Scientist: The target is an HTH araC/xylS-type domain-containing protein from Paenibacillus: MTGQSSLRRSIEQSVVPALSARDRFRLVIRYMEDNMGEKLTRQQLAGLLFLHPSYFNRAFKQVYGMSSIQMLRTLRLRRAVQLLEESDHTLEQIAAACGFGEANYFNKVFKERAGQTPGEYRNRMNLNRSVNE

The starting nanobody, numbered sequentially, is: QVQLQESGGGLVQPGGSLRLSCAASGSSFILSDVGWYRQPPGKQREWVATIDFRGETTYADSVKGRFAISRDNAKNTVYLQMNDLKPEDTAVYYCNAGLRSRQSWGQGTQVTVSS

Modelled complex:
Amino acid sequence: MTGQSSLRRSIEQSVVPALSARDRFRLVIRYMEDNMGEKLTRQQLAGLLFLHPSYFNRAFKQVYGMSSIQMLRTLRLRRAVQLLEESDHTLEQIAAACGFGEANYFNKVFKERAGQTPGEYRNRMNLNRSVNE
Amino acid sequence: QVQLQESGGGLVQPGGSLRLSCAASGSSFILSDVGWYRQPPGKQREWVATIDFRGETTYADSVKGRFAISRDNAKNTVYLQMNDLKPEDTAVYYCNAGLRSRQSWGQGTQVTVSS
């Protein structure tokens, strides 16, 4: 192993220029999913496909209707929802695991996109479970 | 939580087309996977198509090639384009969206395919 993830190696070993842009971008999204806890930059993501960052951003947004950074944020938020439902992790632990860093930033972004704070989300999950008790 | 409203149903002849809309309210739409389901007369609700938050689509075998699901995140709306409609497509069509275990359903829109 050269110290690269198996997903990155798969992208680097692609020899088929006929792969659609969507297929190549799916590998980048898989990389985001596997590495979301790390700091991921636009340059790193474009570099996975050997593309200039500005071209990558334009093409990615054309395919998905959102930027690569917006996609990463969405993936992080969806993982956070999973952890809120399936674990007893603190908001600080979830923020770190999902790549938000600090809990204050996590709270802000989660509320902006989900319409409620992570704590409120978890509380509504608990109320739904106990409604018949 | 997301509130959903379907529209676009109606009466159409076999071979015809309809376009259903599912309008969502609430800020969590962009995070959501959205599905279309249908309940034929006297039968259980069945899955038709799904579009995930990335825009990736999947379809039930019975509608592949005839139906197309799409989403417009700027309008918080999902569409179901139904072509080459058959009498067996007659059903109340529902959309479903939400976050993981927190799912919402619309009220439904009737589609009737009759000669």

Colleague: All structures and binding effects here are predicted by a model, not measured in a laboratory.

Scientist: What does S28->W/L31->Y do in the binder's CDR1?

Colleague: It is computed to be unfavorable. Y31 gains a hydrogen bond to target R113 but loses the leucine's packing against L77 and A114. Backbone hydrogen bonds to target R113 and G115 also disappear. The larger rings may displace the loop, though neither replacement is isolated.

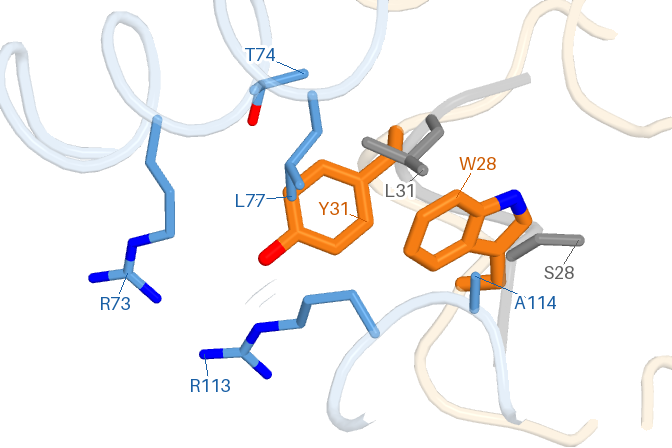
S28->W/L31->Y beside target T74, L77, R113 and A114, with old side chains gray, new ones orange and target residues blue. Each close-up shows one of several predicted models, with close polar atoms joined by dashes; only those that persist from model to model count as bonds in the text.

Scientist: And F53->L, in CDR2?

Colleague: That is computed to be strongly unfavorable. F53 rests against target M71, T74, L75 and R78, while the leucine candidate has no reliable pose. The broad ring probably covers this largely nonpolar patch better.

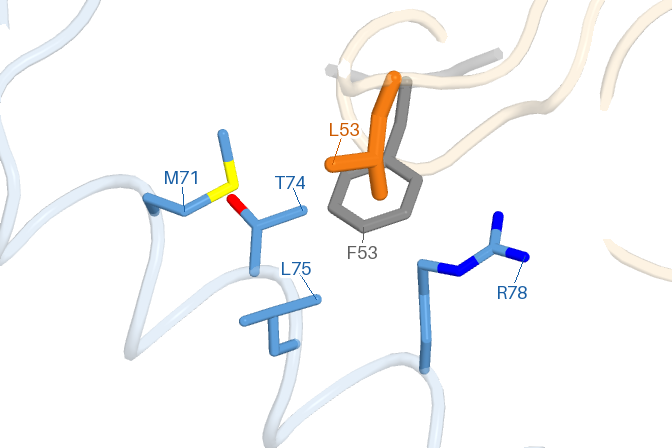
F53->L beside target M71, T74, L75 and R78.

Scientist: What about S32->Y/S101->R, in CDR1 and CDR3?

Colleague: The pair is computed to be favorable and becomes the parent. Binder position 101 exchanges a hydrogen bond with target E85 for a salt bridge, and binder L99 now packs against target R78. Position 32 only grazes R78 either way. Charge pairing is a plausible explanation, but the replacements come together.

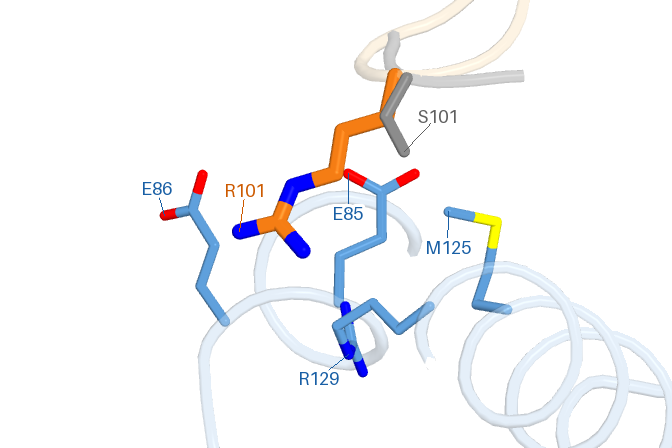
S101->R near target E85 and E86.

Scientist: How does F53->L/R100->H fare on this parent?

Colleague: It is computed to be unfavorable. Leucine has a pose this time, but both it and binder L31 lose target T74. In CDR3, H100 gives up target V81, reaches E85 and hydrogen-bonds to E86 in place of a salt bridge. Either replacement could contribute.

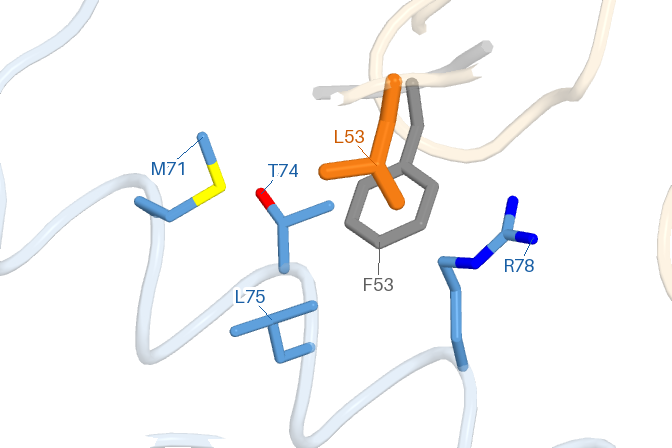
F53->L amid target M71, T74, L75 and R78.

Scientist: What happens with G55->N in CDR2?

Colleague: The replacement is computed to be favorable and is carried forward. Glycine has no stable contact, whereas asparagine lies against target Y64, probably adding useful surface against that aromatic ring.

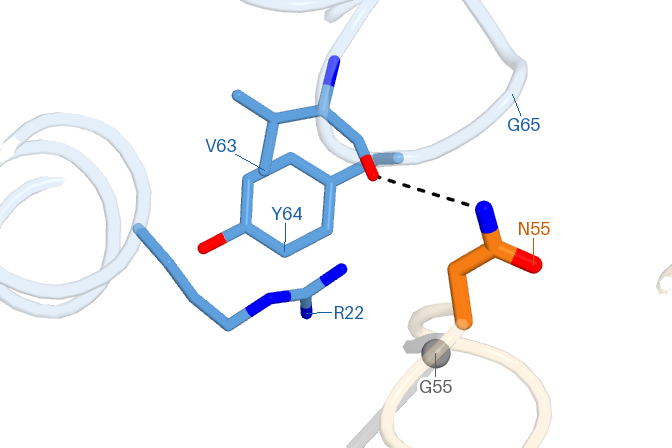
G55->N near target R22, V63 and Y64.

Scientist: And next door, R54->Q?

Colleague: Computed to be favorable, this candidate becomes the parent. Both residues pack against target Y64 and M71 and make a backbone hydrogen bond to R22, so contacts don't explain the gain. Removing positive charge near target R22 and R26 might help.

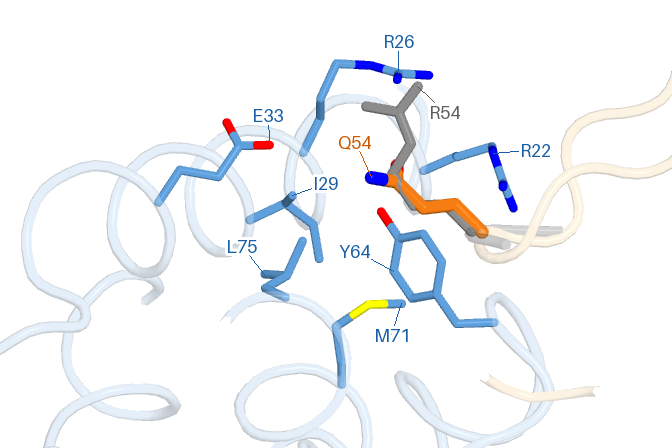
R54->Q among target R22, R26, Y64 and M71.

Scientist: What comes of Y32->W/R100->L?

Colleague: The combination is computed to be unfavorable. L100 keeps target V81 and Q82 but cannot form arginine's salt bridges to E85 and E86. Binder R102 also loses target M125, while W32 still only brushes R78. The cost can't be assigned to one replacement.

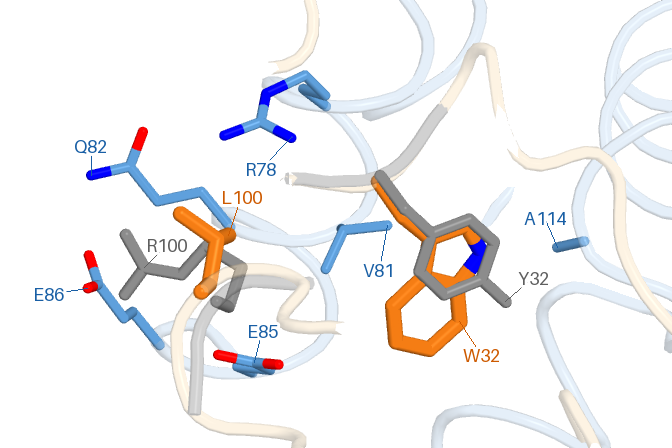
Y32->W/R100->L with target R78, V81, Q82, E85 and E86.

Scientist: How about F29->I/D52->T/T58->S/R102->S?

Colleague: Together they are computed to be favorable, and all four enter the parent. The first three positions have no stable target contact before or after. In CDR3, S102 gives up packing against target M125 and only skims E85, Y121 and R124. Binder N55 gains a backbone hydrogen bond to target R22, while binder I30 loses target R113. Less positive charge near R124 may help, but no replacement can take sole credit.

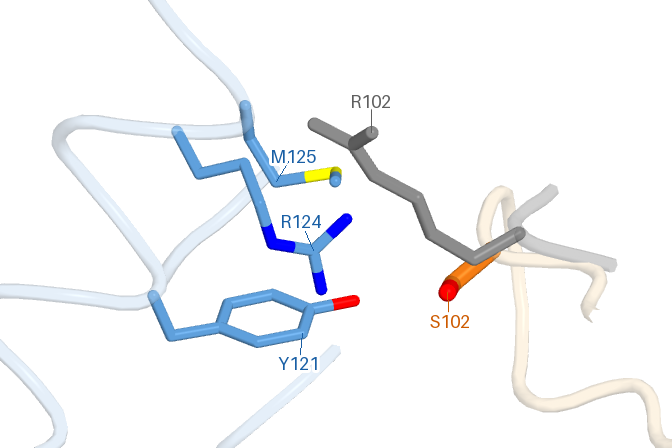
R102->S near target Y121, R124 and M125.

Scientist: What does R100->G do?

Colleague: It is computed to be neutral, so the parent stays. Glycine loses the salt bridges to target E85 and E86 and the packing against V81 and Q82. Binder N55 and L99 each lose a contact too, while S102 reaches target M125. Those salt bridges apparently contribute little overall, perhaps because water competes for the charges.

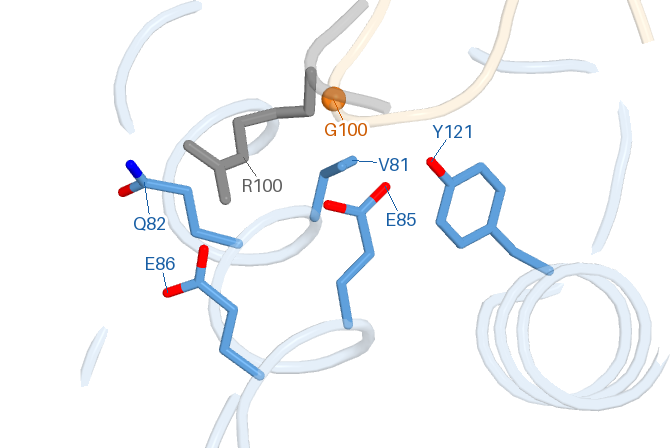
R100->G beside target V81, Q82, E85 and E86.

Scientist: And S27->K/F53->R?

Colleague: This candidate is computed to be strongly unfavorable. It has no dependable pose to compare with the parent, where S27 in CDR1 hydrogen-bonds to target R113's backbone and F53 covers its patch. Both new charges could meet target arginines, R113 and R78, so repulsion is possible.

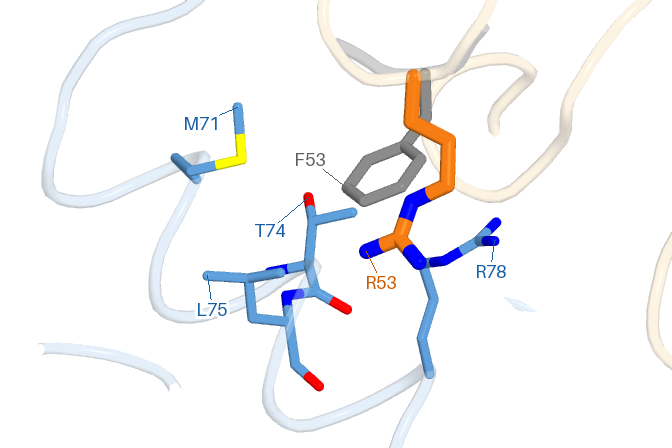
F53->R, overlaid on the parent's pose, beside target M71, T74, L75 and R78.

Scientist: What about the opposite charge, F53->D?

Colleague: That is computed to be strongly unfavorable too. Aspartate forms a salt bridge with target R78 but abandons M71, T74 and L75, and binder L31 loses T74. One charge pair apparently cannot replace the ring's nonpolar coverage.

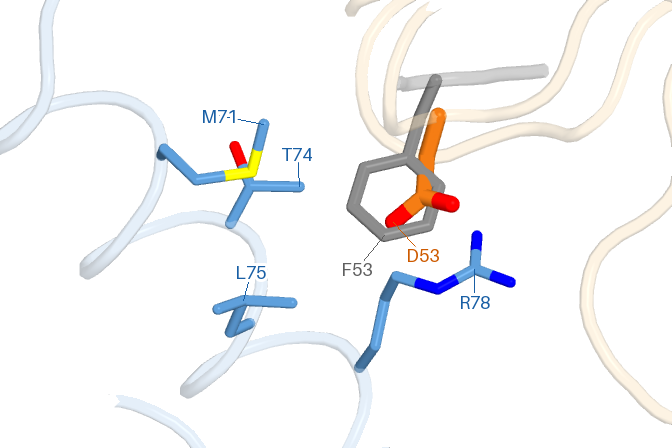
F53->D with target M71, T74, L75 and R78.

Scientist: How does L31->I compare?

Colleague: It is computed to be neutral and isn't kept. Isoleucine loses target L77 but retains T74, R113, A114 and the backbone hydrogen bond to R78. Binder Q1, I30 and S102 gain contacts. A similarly sized aliphatic side chain seems sufficient.

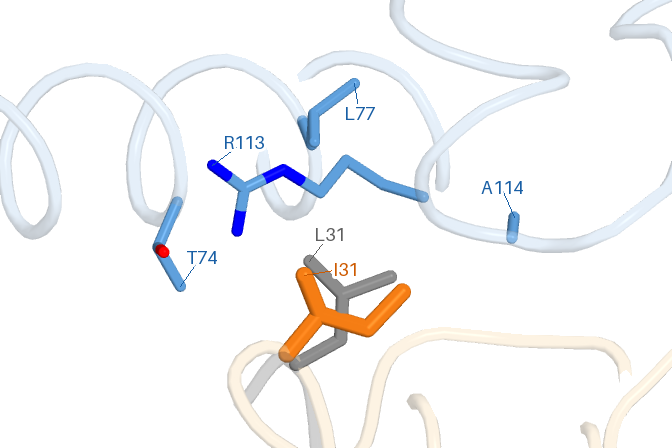
L31->I among target T74, L77, R113 and A114.

Scientist: What about S27->Q/L99->W?

Colleague: These replacements are computed to be unfavorable. Position 27's hydrogen bond moves from target R113's backbone to A114's. W99 in CDR3 packs against target R78 and V81 as leucine does, but binder D33 loses its salt bridge to R78, and binder R100 loses V81. Tryptophan may crowd its neighbors, though Q27 could contribute.

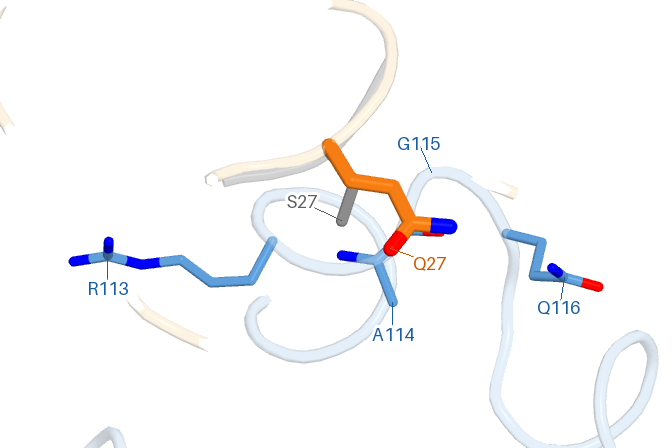
S27->Q near target R113, A114 and G115.

Scientist: And restoring starting residues with Q54->R/N55->G/R101->S/S102->R?

Colleague: The reversal is computed to be unfavorable. R54 gains a salt bridge to target E33, but positions 54 and 55 lose target R22, V63, Y64 and M71. Binder F53 loses M71 as well, and binder E56 its salt bridge to R22. S101 still hydrogen-bonds to target E85, while R102 packs against target Y121 with its charge close to R124. Poorer CDR2 seating and repulsion may both matter.

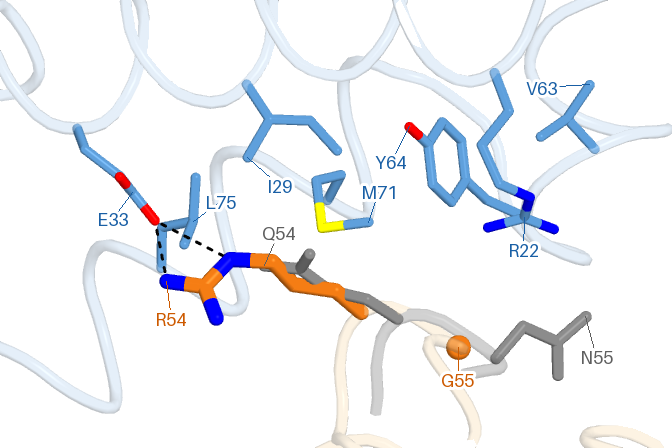
Q54->R/N55->G near target R22, E33, V63, Y64 and M71.

Scientist: What does G98->T do in CDR3?

Colleague: Its effect is computed to be neutral, leaving the parent in place. Both residues hardly reach target R78. Binder I30 regains target R113 while binder N55 loses its bond to R22, changes that may offset each other.

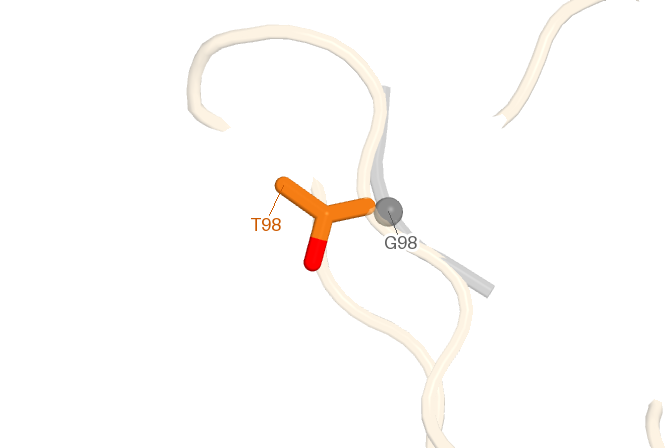
G98->T, with no target residue near enough to draw.

Scientist: And S102->A?

Colleague: It is computed to be neutral and is left out. Alanine packs against target M125, whereas serine only skims E85, Y121 and R124. The hydroxyl seems dispensable.

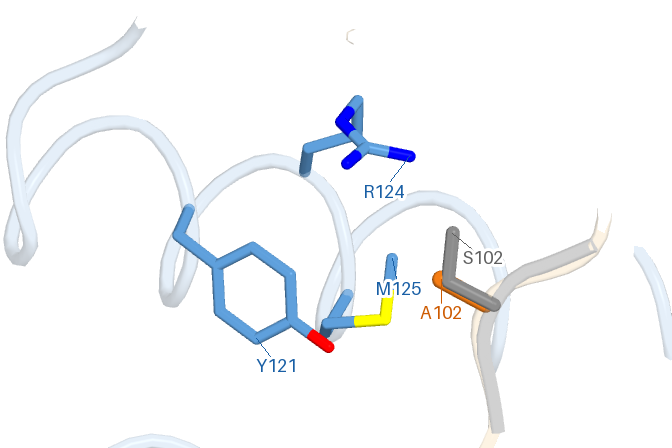
S102->A near target Y121, R124 and M125.

Scientist: How does I30->M fare in CDR1?

Colleague: The parent stays, as this is computed to be neutral. The longer methionine keeps target M66 and adds Q70, and binder S102 gains target Y121. But binder L31 loses target T74 and R113, possibly canceling any benefit.

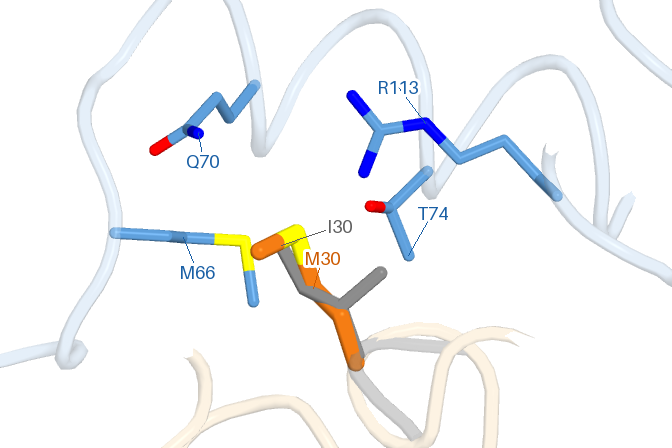
I30->M near target M66, Q70, T74 and R113.

Scientist: What about R100->Q?

Colleague: It is computed to be neutral and isn't adopted. Glutamine packs against target V81, Q82 and E85 without arginine's salt bridges to E85 and E86. As with glycine, the charge appears optional.

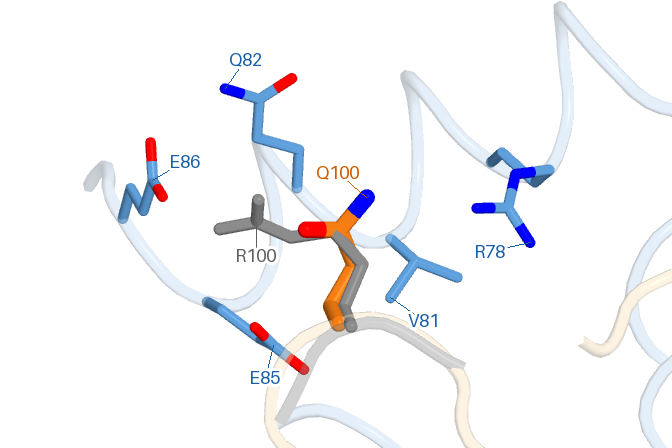
R100->Q beside target V81, Q82, E85 and E86.

Scientist: Which design is best overall?

Colleague: The one carrying F29->I/S32->Y/D52->T/R54->Q/G55->N/T58->S/S101->R/R102->S, computed to be far more favorable than the start, with a confidently predicted interface: QVQLQESGGGLVQPGGSLRLSCAASGSSIILYDVGWYRQPPGKQREWVATITFQNETSYADSVKGRFAISRDNAKNTVYLQMNDLKPEDTAVYYCNAGLRRSQSWGQGTQVTVSS

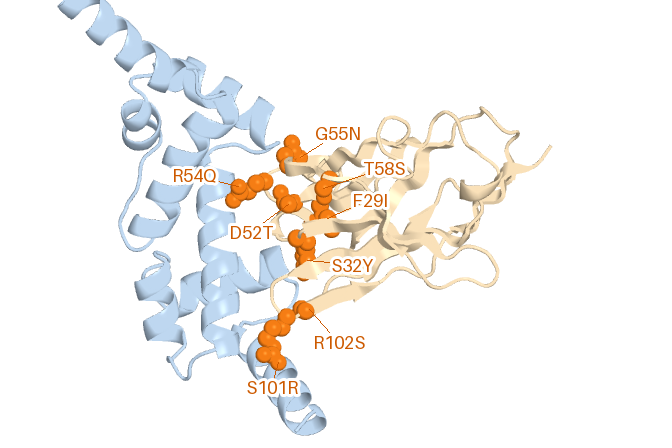
The whole final complex, with the target pale blue, the binder pale orange and side chains that differ from the start as orange spheres.

Scientist: So what does this target want from a binder?

Colleague: The predictions favor an aromatic anchor, binder F53, over target M71, T74, L75 and R78, followed by neutral amides at binder 54 and 55 against target Y64. In CDR1, they favor leucine or isoleucine at 31 against target T74, R113 and A114, with the serines at 27 and 28 bonding to R113's backbone. Binder D33 and E56 pair with target R78 and R22, though neither is varied.

In CDR3, the best design has L99 against target R78 and V81, R101 against E85, and a small, uncharged residue at 102, although support for these comes mainly from combined replacements. Binder positions 30, 98 and 100 tolerate some change. The predictions argue against shrinking or charging position 53 and, less certainly, against bulky rings at 28, 31 or 99 and positive charge near target R124. They give little reason to trade packing for a new salt bridge.